# Fitting a minibinder to Mycoplasma pneumoniae thioredoxin

A phenylalanine on one of the target's helices is the landmark of this site. Around it lie leucines, small residues and a tyrosine, bordered by polar loops. The target is thioredoxin from Mycoplasma pneumoniae, and the binder is a 90-residue helical miniprotein.

Target: MVTEIKSLKQLGELFASNNKVIIDFWAEWCGPCKITGPEFAKAASEVSTVAFAKVNVDEQTDIAAAYKITSLPTIVLFEKGQEKHRAIGFMPKAKIVQLVSQ

Starting binder: GPISRADEEAIKEIIFELIDLVARGASDEETRRAFERLYEVVERNEGKMTEDLRQRALNVLRFNMGFRPDADPELRRVMERLERRLERGQ

Predicted structure:
Amino acid sequence: MVTEIKSLKQLGELFASNNKVIIDFWAEWCGPCKITGPEFAKAASEVSTVAFAKVNVDEQTDIAAAYKITSLPTIVLFEKGQEKHRAIGFMPKAKIVQLVSQ
Amino acid sequence: GPISRADEEAIKEIIFELIDLVARGASDEETRRAFERLYEVVERNEGKMTEDLRQRALNVLRFNMGFRPDADPELRRVMERLERRLERGQ
């Protein structure tokens, strides 16, 4: 399941409860995001040990700014509250699964 | 022995408080006081915390650090002291 983040409090709760978190930063105007989103959701259905979340950068401008999101889509992997990896652009399911499995 | 139920609950409550403080843009002074209370409970439970509780505290601490790049020196010092203690696997 991919959790849609609608507040900073919700994001903090996600990090508190999950040692591994991967976030898809997206926007409605972003063409490649529309292809990446379904791939991200498929990866979430295959990997239960990682919290999958998505953040709409137009709705959560403070979150996007805090993580310095300047291109879309951007997928960021966090381990134990720290950013470990960042990828910009379309990412197919297989790459997402590989990234969270390392 | 293991961490008492009271101290376990105190840590969990402060963890949620720290998330809320970020969410509402609380001052460095208010945030520092919450971290000081967390440090006290963690310190007196050195070696008694479960791995899960220790990791949750560390995760929230690092979340706070990410949203406070301009933390005043007093707050930064408390966060760094707490981080070192949590990283030692206490």

All structures and outcomes here are computed, so any shift in binding is a prediction rather than a measurement.

The binder meets the target through helices 1 and 3. Every change is in the binder, and each mutant is built on and compared with the reference, the best design so far.

## 1. Positions 56 and 67

We change R to F at position 56 and F to A at position 67, both in helix 3. R56 grazes target A16, while F67 rests against target L8, A66 and Y67.

Predicted binding is much weaker, and no reliable pose emerges. Losing the ring at 67 plausibly uncovers a hydrophobic patch, though the new ring at 56 may contribute.

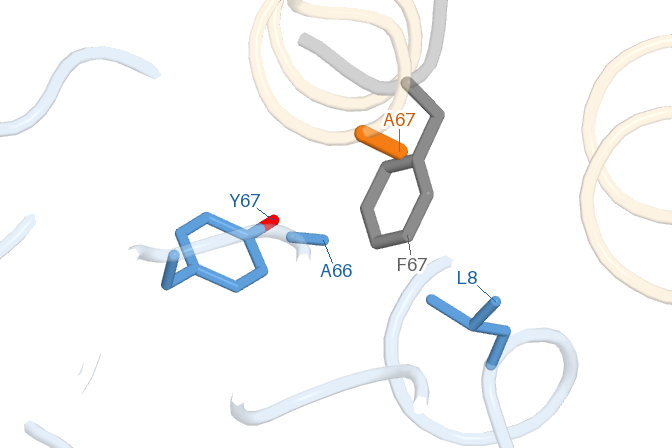
F to A at position 67 near target L8, A66 and Y67, with the old side chain gray, the new one orange and target residues blue. Only one of the repeated predictions is pictured each time, with dashes for its possible hydrogen bonds; the text goes by what most predictions agree on, which may be fewer bonds.

## 2. Positions 55 and 64

Next come Q to N at position 55 and N to V at position 64, in helix 3. Q55 lies against target N19 and K80; N64 has no lasting target contact.

This mutant is a far better predicted binder and becomes the reference. N55 touches target N19, and V64 stays clear of the target. These contacts do not explain the gain, and neither change can be credited alone.

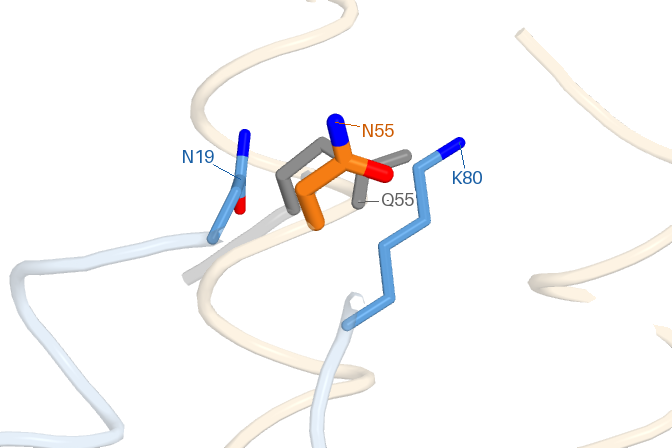
Q to N at position 55, beside target N19 and K80.

## 3. Positions 23 and 62

This mutant has A to P at position 23, in helix 1, and R to E at position 62, in helix 3. A23 touches target K9. R62 hydrogen-bonds to the backbone of target K80 and lies along G81 and Q82.

The modelled interaction gets much weaker. The binder docks differently, with P23 at target G81 and E62 at target K9. Proline may distort its helix, and glutamate cannot donate arginine's hydrogen bond; either could be responsible.

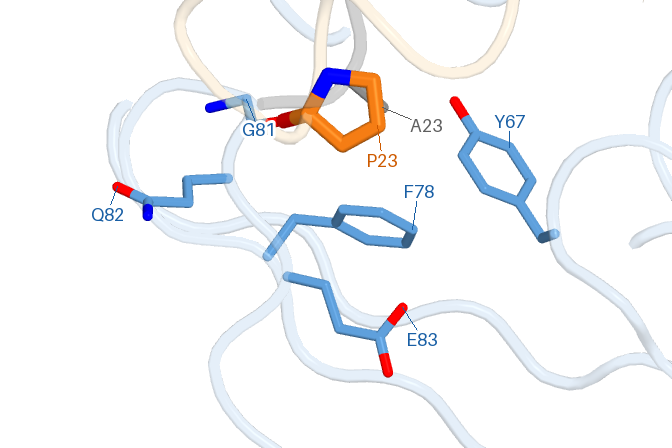
A to P at position 23, with the old binder overlaid on the new pose near target Y67, G81 and Q82.

## 4. Position 59

The only change is N to D at position 59, in helix 3. In the reference, N59 hydrogen-bonds to target N19 and the backbone of target F15, N18 and G81, and touches K80.

The result is a far poorer predicted binder. The pose shifts, leaving D59 just brushing target L8 and K9. Aspartate matches asparagine in size but lacks its donor NH2, so it probably cannot satisfy the backbone carbonyls here.

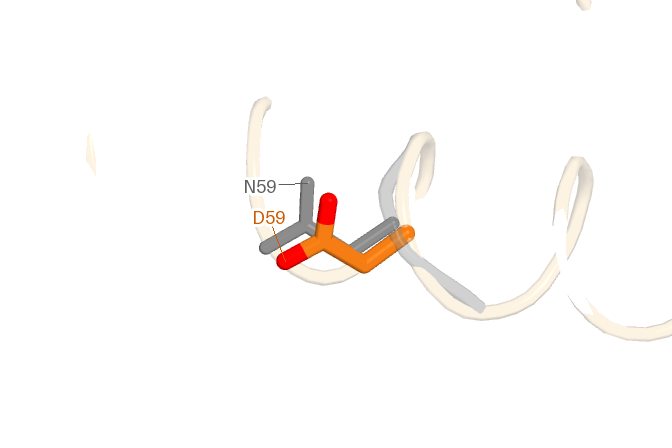
N to D at position 59, with the old binder overlaid on the new pose and no target residue near enough to draw.

## 5. Positions 58 and 67

We pair L to M at position 58 with F to G at position 67. L58, in helix 3, skims target K80; F67 covers target L8, I63, A66 and Y67.

Predicted binding falls sharply. M58 still skims K80, but G67 makes no lasting contact, and binder R62 loses its backbone hydrogen bond. The missing ring is the likelier cause, although the changes are not separated.

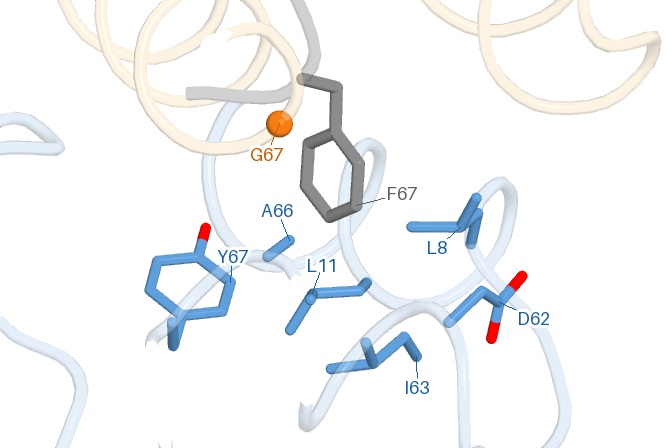
F to G at position 67, opposite target L8, I63, A66 and Y67.

## 6. Position 66

Here the change is G to A at position 66, in helix 3. The glycine only just reaches target A66.

The modelled interaction gets stronger, and this mutant becomes the reference. The new methyl group meets target Y67, and binder F16 gains contact with target A16. Alanine probably helps by filling a small gap and by favoring a helix more than glycine does.

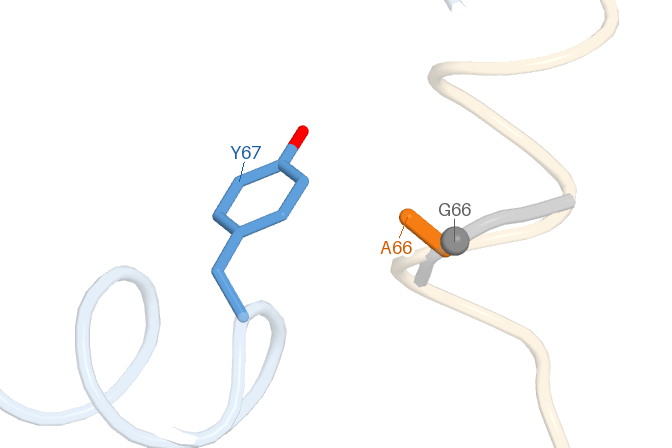
G to A at position 66, next to target Y67.

## 7. Position 77

We change R to D at position 77, in helix 4, where the arginine has no persistent target contact.

Predicted binding is essentially unchanged, and the reference stays. D77 also sits away from the target, which presumably explains why reversing the charge matters so little.

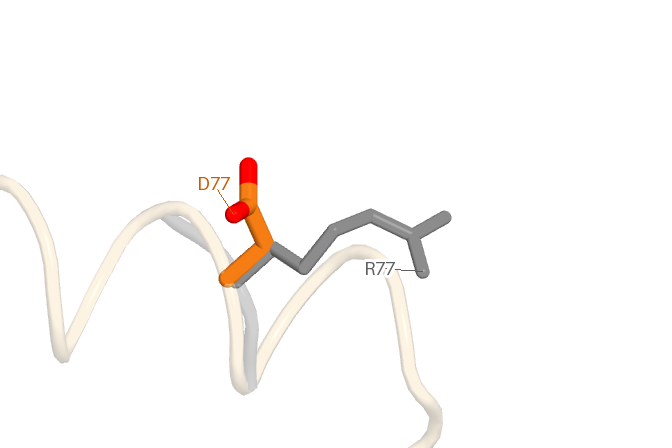
R to D at position 77, with no target residue near enough to draw.

## 8. Positions 16 and 63

The changes are F to E at position 16 and F to L at position 63. F16, in helix 1, touches target E13 and A16. F63, in helix 3, sits against target L8, L11, G12 and F15.

This is a much poorer predicted binder. E16 puts a negative charge near target E13, L63 keeps only L11 and F15, and binder F67 loses target L11. Repulsion and looser packing could both contribute.

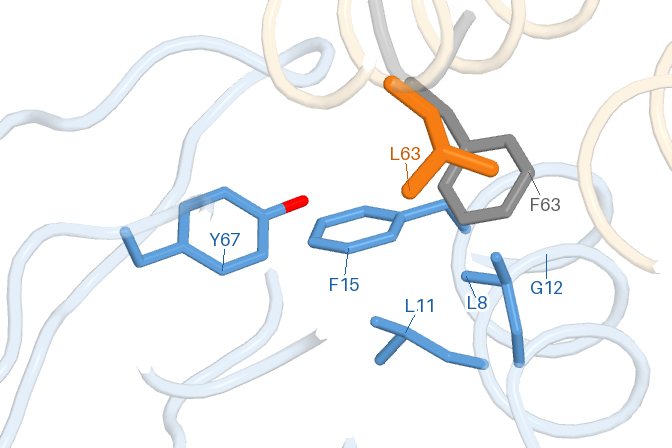
F to L at position 63, among target L8, L11, G12, F15 and Y67.

## 9. Position 62

Now take R to Y at position 62 alone. R62 runs along target G81 and Q82 and hydrogen-bonds to the backbone of K80.

The modelled interaction weakens greatly, with no dependable pose. A rigid ring probably cannot reproduce the way arginine's long, flexible chain delivers a donor to this loop.

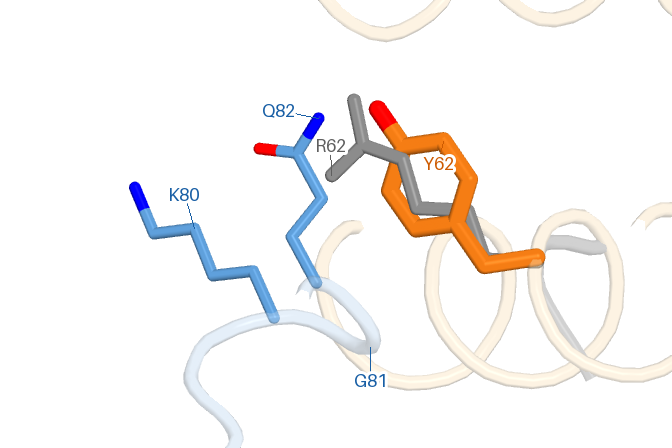
R to Y at position 62, overlaid on the reference pose beside target K80, G81 and Q82.

## 10. Positions 19 and 63

We combine I to F at position 19 with F to M at position 63. I19, in helix 1, contacts target K9, G12 and E13; F63 contacts target L8, L11, G12 and F15.

Predicted binding is far weaker, and the binder cannot be placed with confidence. A ring at 19 may crowd the target helix, while methionine at 63 may cover it less well.

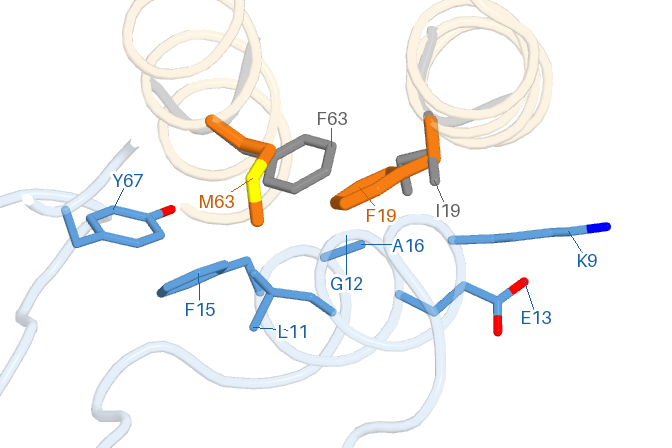
I to F at position 19 and F to M at position 63, overlaid on the reference pose near target K9, L11, G12, E13 and F15.

## 11. Position 56

This mutant carries R to M at position 56. The arginine makes only glancing contact with target A16.

It is a better predicted binder and takes over as the reference. M56 settles against A16, although binder V22 loses target L8. A flexible, uncharged side chain likely suits alanine's methyl group better than arginine does.

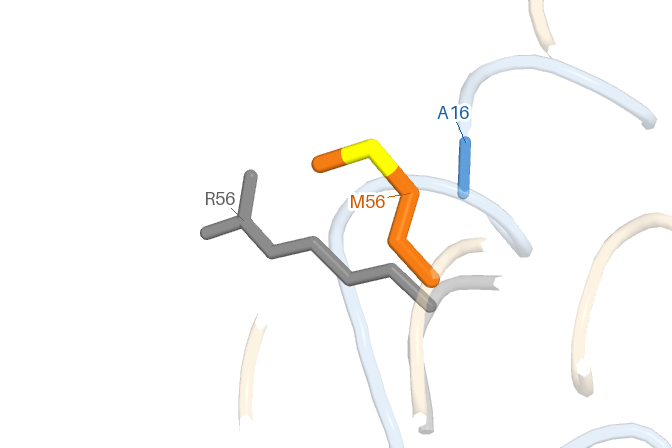
R to M at position 56, beside target A16.

## 12. Position 63

We make a single change, F to I at position 63. The ring currently lies against target L11, G12 and F15.

Predicted binding drops steeply, and no trustworthy pose remains. Hydrophobicity alone is apparently not enough. Target G12 has no side chain, leaving a shallow surface that a flat ring probably covers better than a shorter, branched group.

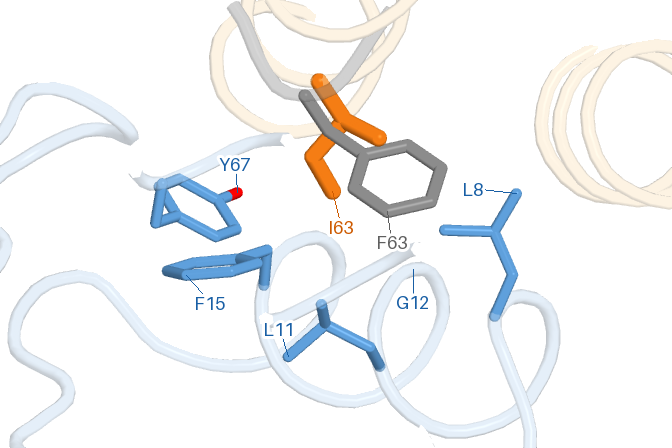
F to I at position 63, facing target L11, G12 and F15.

## 13. Positions 56 and 63

Consider M to I at position 56 with F to R at position 63. M56 touches target A16, and F63 covers target L11, G12 and F15.

The modelled interaction is much weaker, without a reliable pose. Putting a charge on that hydrophobic surface is probably costly; the effect of I56 cannot be read separately.

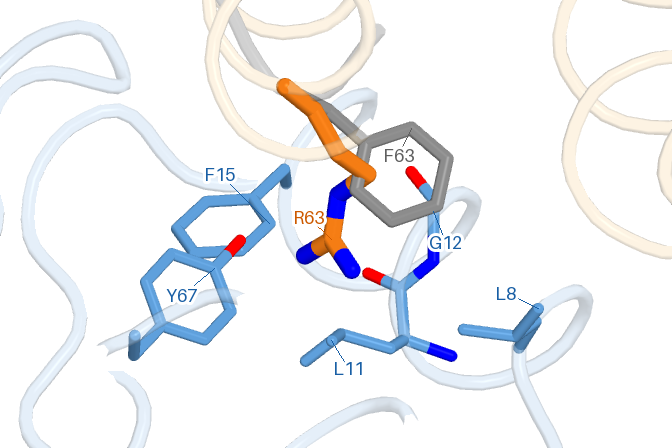
F to R at position 63, overlaid on the reference pose near target L11, G12 and F15.

## 14. Position 58

The change is L to S at position 58, where leucine only brushes target K80.

This mutant is a poorer predicted binder. S58 brushes K80 too, so target contacts do not account for the loss. Serine may support helix 3 less well.

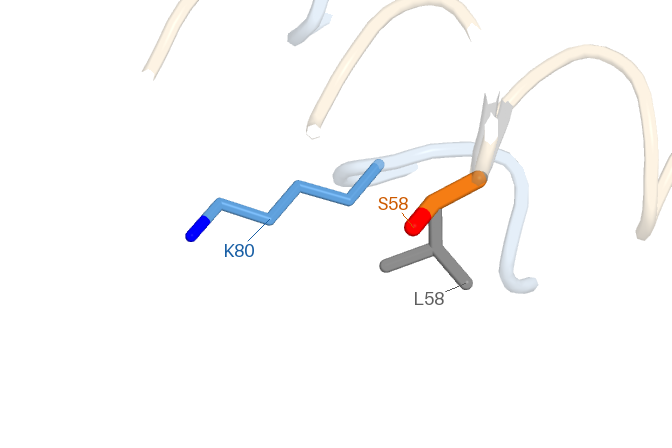
L to S at position 58, near target K80.

## 15. Positions 55 and 67

We change N to Q at position 55, restoring the starting residue, and F to L at position 67. N55 contacts target N19 and K80; F67 spans target L8, L11, I63, A66 and Y67.

Predicted binding is weaker. Q55 keeps the same partners, while L67 reaches only L8 and A66. Binder A23 gains target L8, and binder N59 stops packing against target F15. Leucine's smaller footprint is a plausible cause, but Q55 may share responsibility.

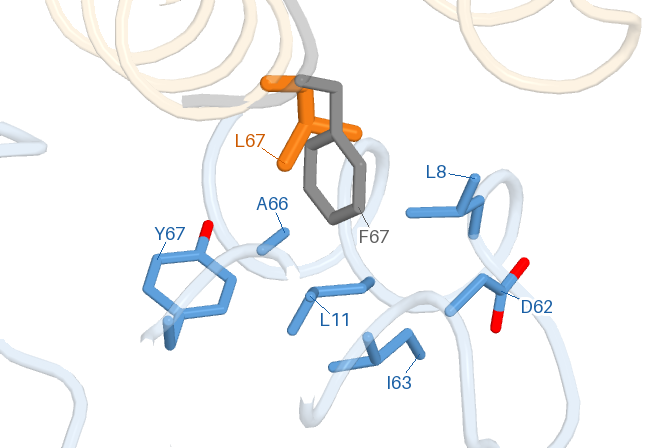
F to L at position 67, opposite target L8, L11, I63, A66 and Y67.

## 16. Positions 62 and 63

The changes are R to A at position 62 and F to A at position 63. R62 engages target K80, G81 and Q82, while F63 covers target L11, G12 and F15.

We get a far poorer predicted binder with no credible pose. Methyl groups presumably replace neither the hydrogen bond nor the ring's packing.

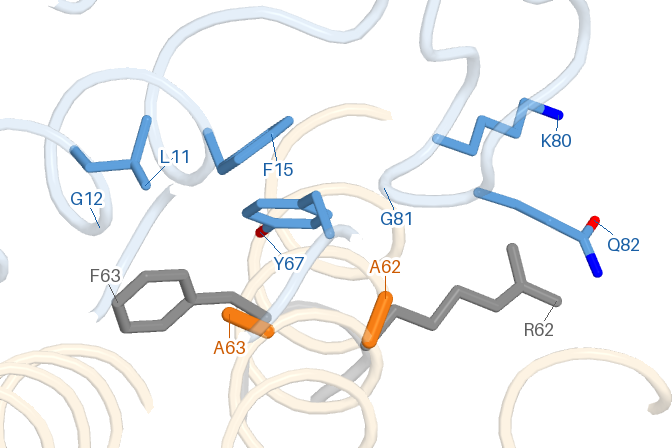
R to A at position 62 and F to A at position 63, overlaid on the reference pose near target L11, G12, F15, K80, G81 and Q82.

## 17. Position 16

We try F to N at position 16, where the ring touches target E13 and A16.

The modelled interaction holds about level, and the reference is kept. N16 has no stable target contact, so the ring's packing seems to add little. A visible contact is not always an important one.

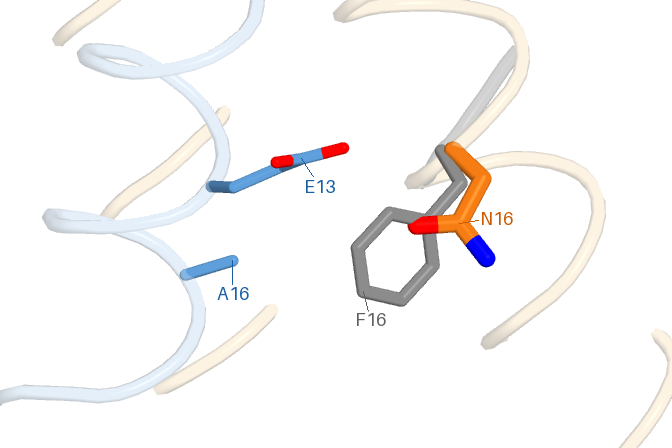
F to N at position 16, near target E13 and A16.

## 18. Positions 19 and 59

This mutant has I to M at position 19 and N to Y at position 59. I19 contacts target K9, G12 and E13. N59 hydrogen-bonds to target N19 and the backbone of target F15, N18 and G81.

Predicted binding is much weaker. Y59 packs against target F15, A16, N18, N19 and K80 and still hydrogen-bonds to N19, but the backbone bonds disappear. M19 loses target K9, and binder F16 and A23 lose contacts too. Broader packing probably cannot replace the amide's bonds, though M19 may also matter.

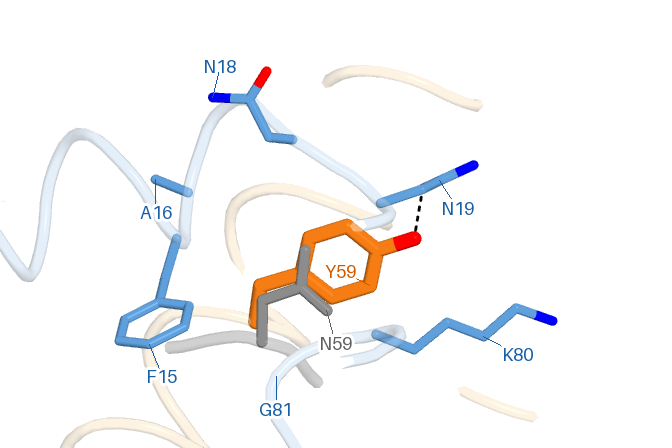
N to Y at position 59, among target F15, A16, N18, N19, K80 and G81.

## What this target wants from a binder

The best design is mutant 11, which carries N55, M56, V64 and A66. It is a far better predicted binder than the start, and its interface is modelled with confidence.

Final binder: GPISRADEEAIKEIIFELIDLVARGASDEETRRAFERLYEVVERNEGKMTEDLRNMALNVLRFVMAFRPDADPELRRVMERLERRLERGQ

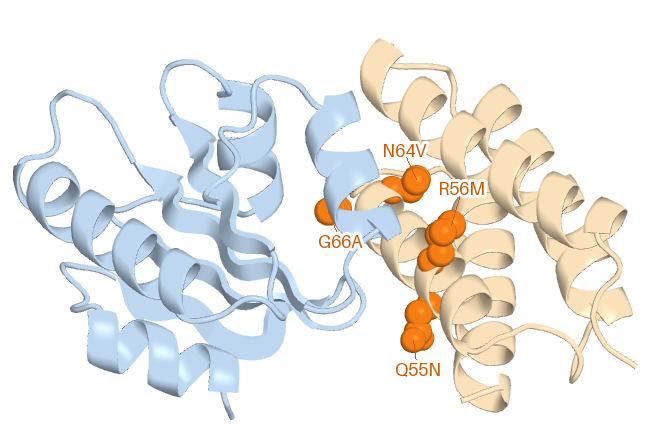
The final complex, with the target pale blue, the binder pale orange and side chains that differ from the start as orange spheres.

The predictions favor an interface carried by binder helix 3. F63 lays a flat ring over target L11, G12 and F15. The small amide of N59 and the long donor side chain of R62 hydrogen-bond to the target backbone. Each of these has a single substitution that greatly weakens predicted binding. A large ring also looks preferable at 67, over target L8 and Y67, though it was only changed in combination.

Around this core, the predictions favor methionine at 56, leucine at 58, alanine at 66, and N55 and V64 as a pair. Binder I19 and A23 pack against the target helix, and D20 forms a salt bridge with target K9, but none was tested alone. Positions 16 and 77 each tolerate the polar replacement tried singly.

The modelled results argue against aspartate at 59, tyrosine at 62, serine at 58 and giving up the ring at 63. With less certainty, they also discourage shrinking 67, bulk at 59, proline at 23 and a negative charge beside target E13.